A tryptophan, with its broad ring and a nitrogen able to donate a hydrogen bond, stood out on one helix of our target, ribonuclease H1 from Diptera. The structures and binding effects I'll describe were all computed, and none was measured.

Here is the target: MIGNRFRQLLLNMPFYAVAKGRAVGVYLTWPECQRQVTGFTGAKFKKFPTRQQAETFIRENGGSISSSSSDSASNSSVDSQPVCPPTQAVRVLIDNYDGINAACSRIESMKRELDELRSTAADPVSNESDAPRPAKRKKTSNEPPKPVTKLEKYGSYSFLQDEDGYVHVYTDGSCEGNGTAAACAGLGVYFGEGHALNTSQPVSGRATNNCGEIQAASLAIRLAKQHGIKRLTINTDSKFLIDSITKWMPNWKRNQWKLSTGKPVKNQVDFMELDKELAGKNIDIKWNHVDAHCGILGNERADALAREGSAMFRRQKASR

And here is the starting minibinder: MSVEEKIDKASEKLSIKESKLFEHFYMELDNFFFDNPNPGDPKVIRARELFDEFVKIVEKVINM

That tryptophan was W248. The 64-residue binder began with its second and third helices against a different target helix, using L21, F25, L29, F32, L50 and I57 to cover a greasy stripe formed by the target's I107, M110, L114 and L117. Each mutant was made from the running best and compared with it.

## Mutant 1: D35N and R46E

Binder D35, in helix 2, had no steady contact. R46, in helix 3, paired with the target's E113 and touched L117, but sat near the positive R106. Together the changes were predicted to impair binding. In a different pose, N35 hydrogen-bonded to target N251, while E46 paired with R106 and touched M110. Reversing the charge traded one salt bridge for another, and the new pose may have cost more than it offered.

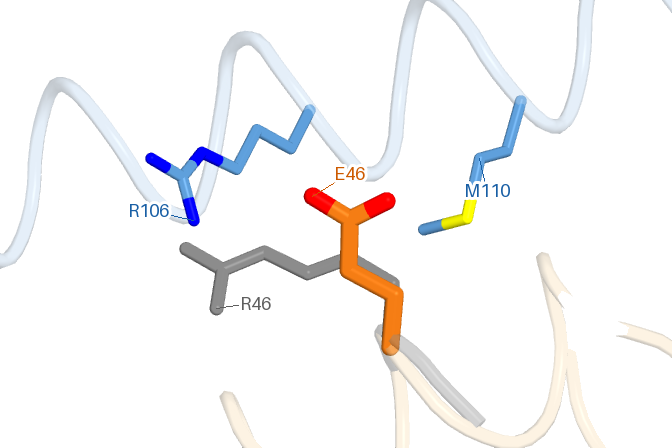
R46E near target R106 and M110, with the old binder overlaid on the new pose, the old side chain gray, the new one orange and target residues blue. In every panel, a dashed line is a polar contact in that particular model; only those that persist from model to model count as bonds in the text.

## Mutant 2: M64N

The binder's last residue, M64, rested on target G99 and I100. Asparagine there left predicted binding essentially unchanged. The pose shifted and N64 found no lasting partner, suggesting that this terminal contact contributed little to the starting design.

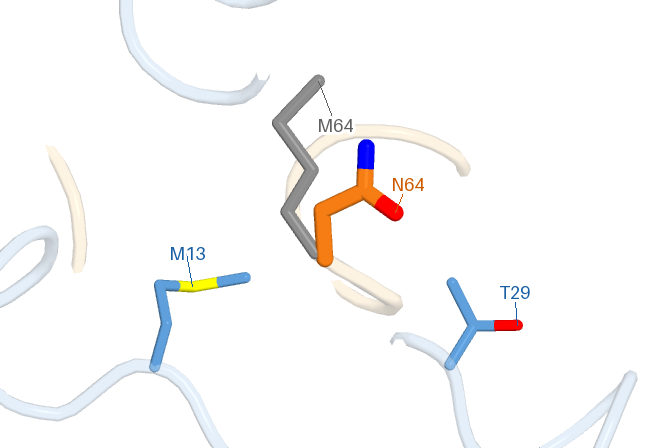
M64N, overlaid on the new pose, with target M13 and T29.

## Mutant 3: F32D

Binder F32, in helix 2, lay against target L114, L117 and R118. This single change was predicted to boost binding greatly, and it became the running best. D32 formed a salt bridge with R118 and a hydrogen bond to W248. As the pose shifted, binder E28 lost its backbone hydrogen bond to R118, but D8 paired with target K266 and I16 reached N178 and N209. I suspect the benefit came largely from this wider footprint, rather than from any flaw in phenylalanine.

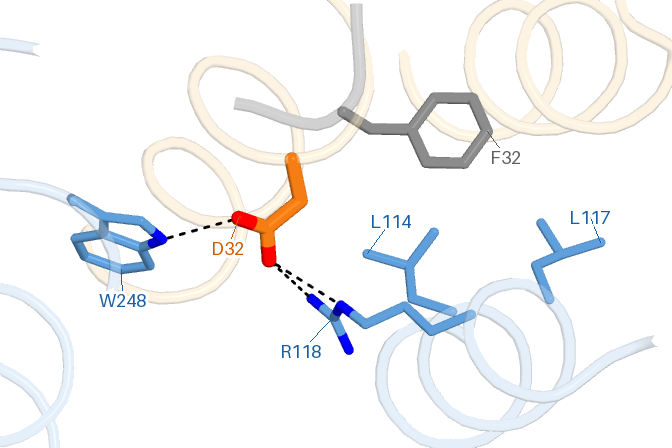
F32D with target L114, L117, R118 and W248.

## Mutant 4: E12M and L50Q

Binder E12, in helix 1, shared a backbone hydrogen bond with target N4, and L50, in helix 3, touched M110, E113 and L114. The pair was predicted to diminish binding sharply. M12 had no steady contact, while Q50 kept M110 and L114 and hydrogen-bonded to E113. Binder E4, D8 and I16 also lost contacts as the pose moved. A polar amide may suit that greasy stripe poorly, though either change could have been responsible.

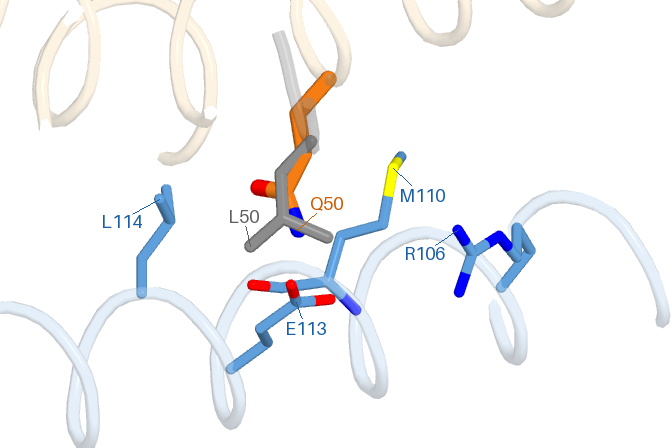
L50Q with target R106, M110, E113 and L114.

## Mutant 5: N31D and M64L

Binder N31, in helix 2, lay against target W248 and W252 and hydrogen-bonded to the latter. M64 now touched N96, G99 and I100. These changes were predicted to impair binding severely. In the shifted pose, D31 only grazed target N210, L64 kept just I100, and binder E4, D8 and I16 again lost contacts. A charge beside the tryptophan rings may have been costly, but it was not tested alone.

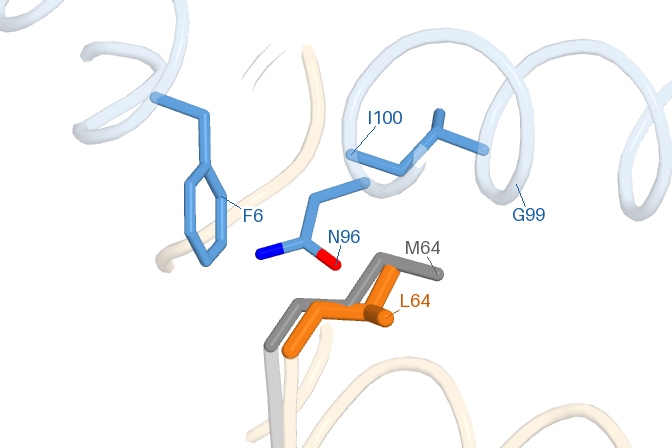
M64L, overlaid on the new pose, with target F6, N96, G99 and I100.

## Mutant 6: K13R and K20F

Binder K13, in helix 1, brushed target G3, N4, R7 and I100. K20, in helix 2, hydrogen-bonded to N209 and paired with E213. Binding was predicted to diminish markedly. The pose shifted, R13 merely skimmed I100, and F20 had no stable partner. Phenylalanine's ring could replace neither of lysine's polar bonds, which may explain part of the loss.

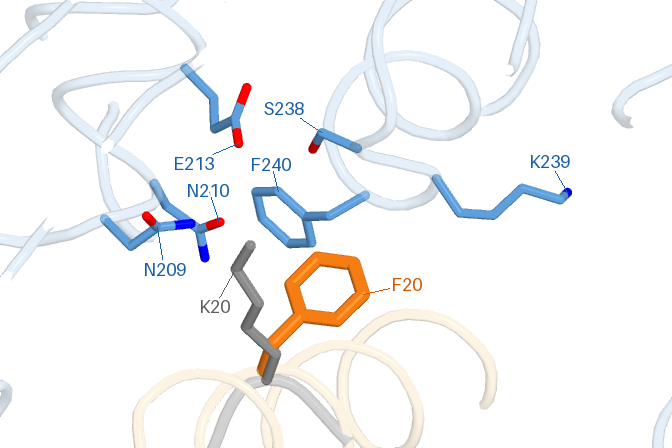
K20F with target N209, N210, E213, S238, K239 and F240.

## Mutant 7: E12N and M64W

Here the starting points were binder E12, with its backbone bond to target N4, and M64, on N96, G99 and I100. This mutant was predicted to impair binding heavily. The pose moved, and neither new residue held a contact. Any residue could in principle supply that backbone bond, so the contacts leave the cause unclear.

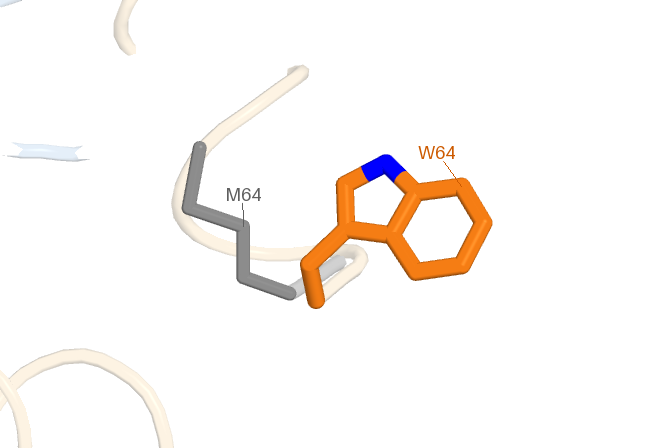
M64W, overlaid on the new pose, with no target residue near enough to draw.

## Mutant 8: E4V and L29M

Binder E4, in helix 1, touched target L259 and hydrogen-bonded to T261, while L29, in helix 2, sat on L114. Changing both was predicted to diminish binding substantially. The binder took a different pose, with M29 still on L114 but V4 only grazing target R7 and L11. Valine's side chain cannot hydrogen-bond, so helix 1 may have lost an anchor.

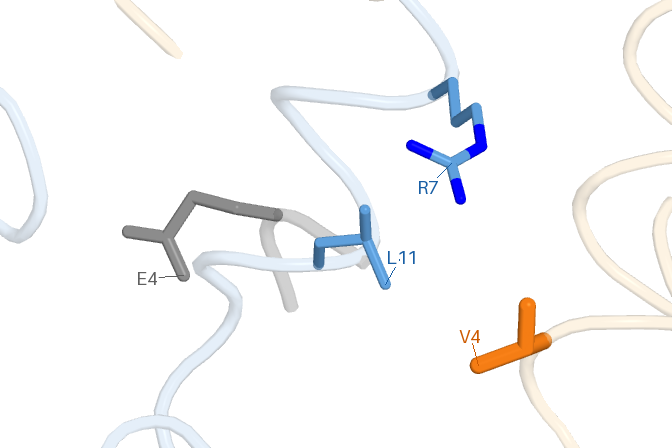
E4V, overlaid on the new pose, with target R7 and L11.

## Mutant 9: F25L and M27D

Both positions lay in binder helix 2. F25 covered target I107, M110, K111 and L114, and M27 nestled against F240, W248, W252 and L259. The changes were predicted to impair binding greatly. With the pose shifted, the smaller L25 no longer reached L114, and D27 had no steady contact. Weakening two hydrophobic patches at once seems a likely reason.

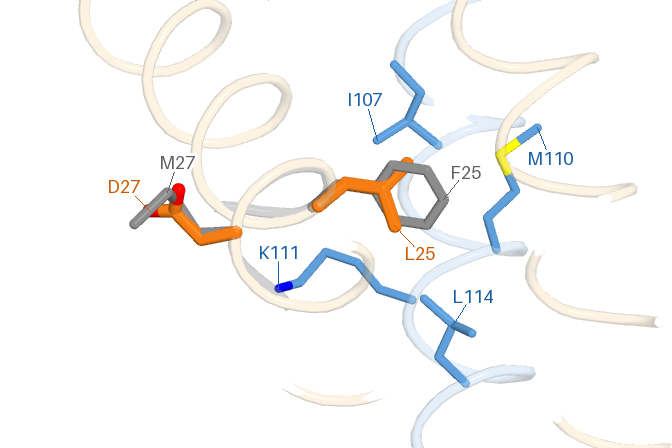
F25L and M27D, overlaid on the new pose, with target I107, M110, K111 and L114.

## Mutant 10: N31Q and M64L

Binder N31 again started against target W248 and W252, and M64 against N96, G99 and I100. Once more, binding was predicted to diminish steeply. Q31 held no contact, L64 retained only I100, and binder E4, K20 and D30 lost hydrogen bonds. Glutamine is neutral, so charge could not explain both this mutant and mutant 5. Losing the tryptophan contacts might, as might their shared M64L.

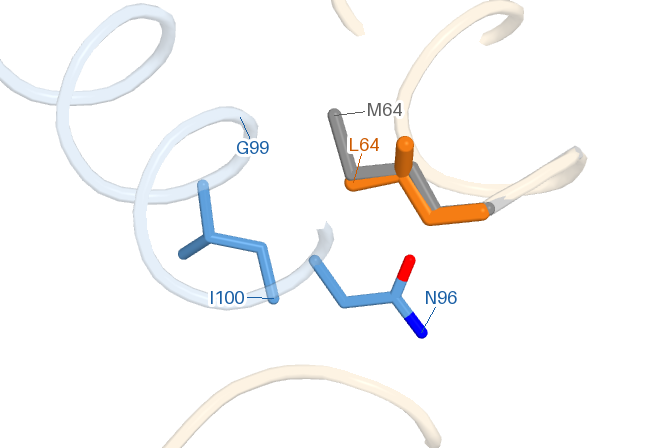
M64L, overlaid on the new pose, with target N96, G99 and I100.

## Mutant 11: M27F and N31D

Binder M27 and N31 both touched target W248 and W252, with M27 also reaching F240 and L259. Replacing them was predicted to impair binding by a wide margin. The pose shifted, F27 found no steady partner, and D31 just brushed target N209. Perhaps methionine's flexibility mattered as much as its greasiness, although N31D clouded that reading.

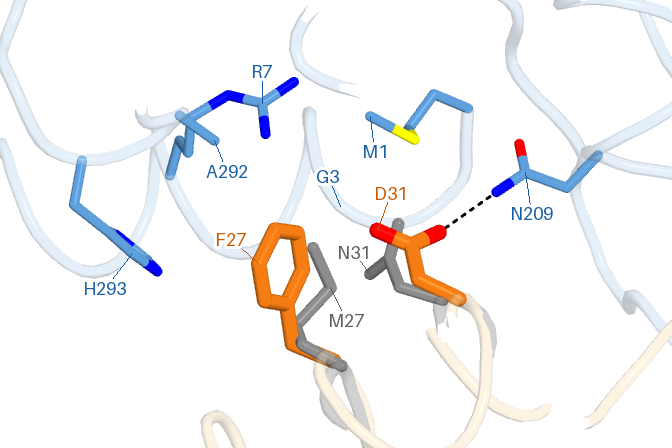
M27F and N31D, overlaid on the new pose, with target M1, G3, R7, N209, A292 and H293.

## Mutant 12: K20E and F54L

Binder K20 bonded to target N209 and E213, and F54, in helix 3, touched I107. This pair was predicted to improve binding, and both changes joined the running best. E20 hydrogen-bonded to target S238 and the backbone of F240, and lay against F240, which binder M27 let go. L54 still touched I107. Unlike phenylalanine, glutamate found new polar partners, a plausible source of the gain, though F54L may have contributed.

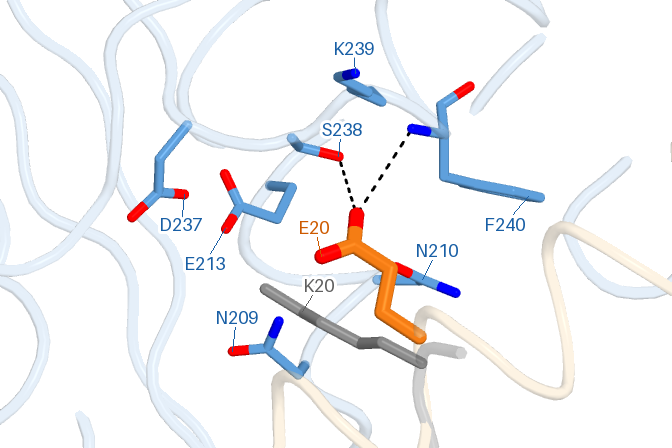
K20E with target N209, N210, E213, D237, S238, K239 and F240.

## Mutant 13: H24Y and D32F

In binder helix 2, H24 hydrogen-bonded to target K111 and D243 and touched K239 and F240, while D32 bonded to R118 and W248. The changes were predicted to boost binding, and both were kept. Y24 retained a hydrogen bond to D243 and lay against K111, K239 and W248. F32 returned to L114, L117 and R118, though binder E28 lost its salt bridge to K111 and N31 its bond to W252. Perhaps tyrosine now secured the W248 side, freeing position 32 to cover the leucines again.

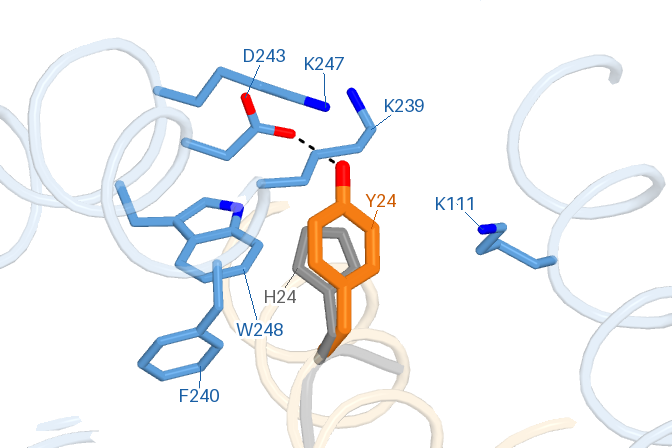
H24Y with target K111, K239, F240, D243, K247 and W248.

## Mutant 14: F32M and F34L

Binder F32 covered target L114, L117 and R118, and nearby F34 touched N251, R254 and N255. Predicted binding stayed about level, so neither change was kept. M32 touched only L114, while L34 met N255 and S260. Apparently these positions could do without aromatic rings.

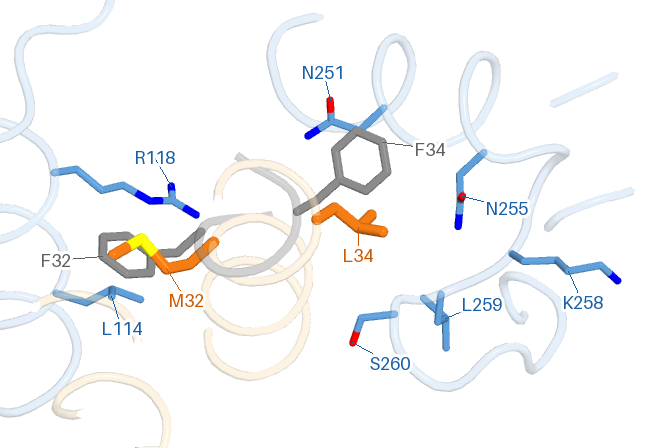
F34L and F32M with target L114, R118, N251, N255, K258, L259 and S260.

## Mutant 15: N31H

By now binder N31 touched target W248 and hydrogen-bonded to N251. Histidine was predicted to make little difference to binding and was not adopted. H31 preserved both interactions and added contact with K247, so it probably did much the same job.

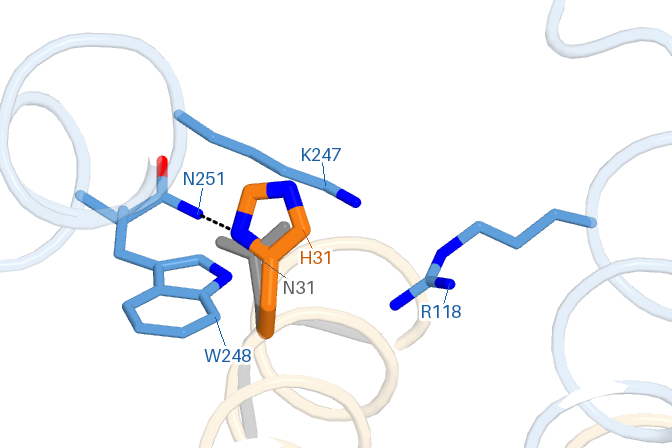
N31H with target R118, K247, W248 and N251.

## What this target wants

The overall best was mutant 13, which differed from the start by K20E, H24Y and F54L and was predicted to improve binding greatly over it.

Its sequence was: MSVEEKIDKASEKLSIKESELFEYFYMELDNFFFDNPNPGDPKVIRARELFDELVKIVEKVINM

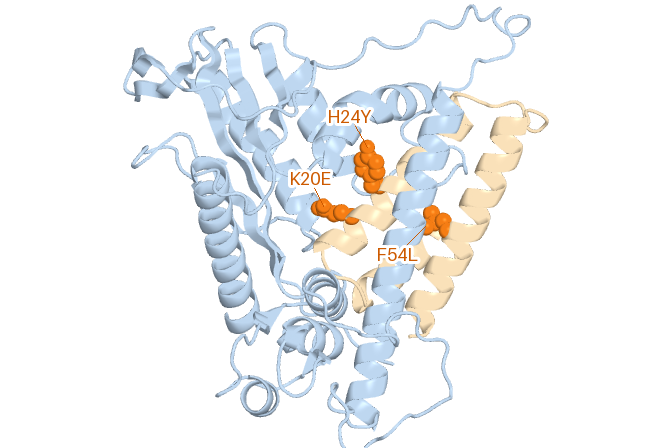
The final complex, with the target pale blue, the binder pale orange and side chains that differ from the start as orange spheres.

The predictions favored a binder that spanned two surfaces. On the target's stripe from I107 to L117, they favored hydrophobic side chains at binder positions 21, 25, 29, 50, 54 and 57. Around target W248, they favored tyrosine at 24, flexible methionine at 27, and asparagine or histidine at 31. At the edges, binder D8 and E23 paired with target K266, E28 with R118 and K247, and E53 with R106.

Position 32 accepted aspartate, phenylalanine or methionine, depending on context. Glutamate at 20 arrived with a predicted gain but held no steady contact in the final model, so its role remained uncertain.

The predictions argued against shrinking F25, making L50 polar, putting aspartate or phenylalanine at 27, putting aspartate or glutamine at 31, and replacing E4 or E12. Each of those changes came with a partner, so the warnings are tentative. The most consistent pattern was that large predicted losses came with a moved binder or lost contacts at its edges.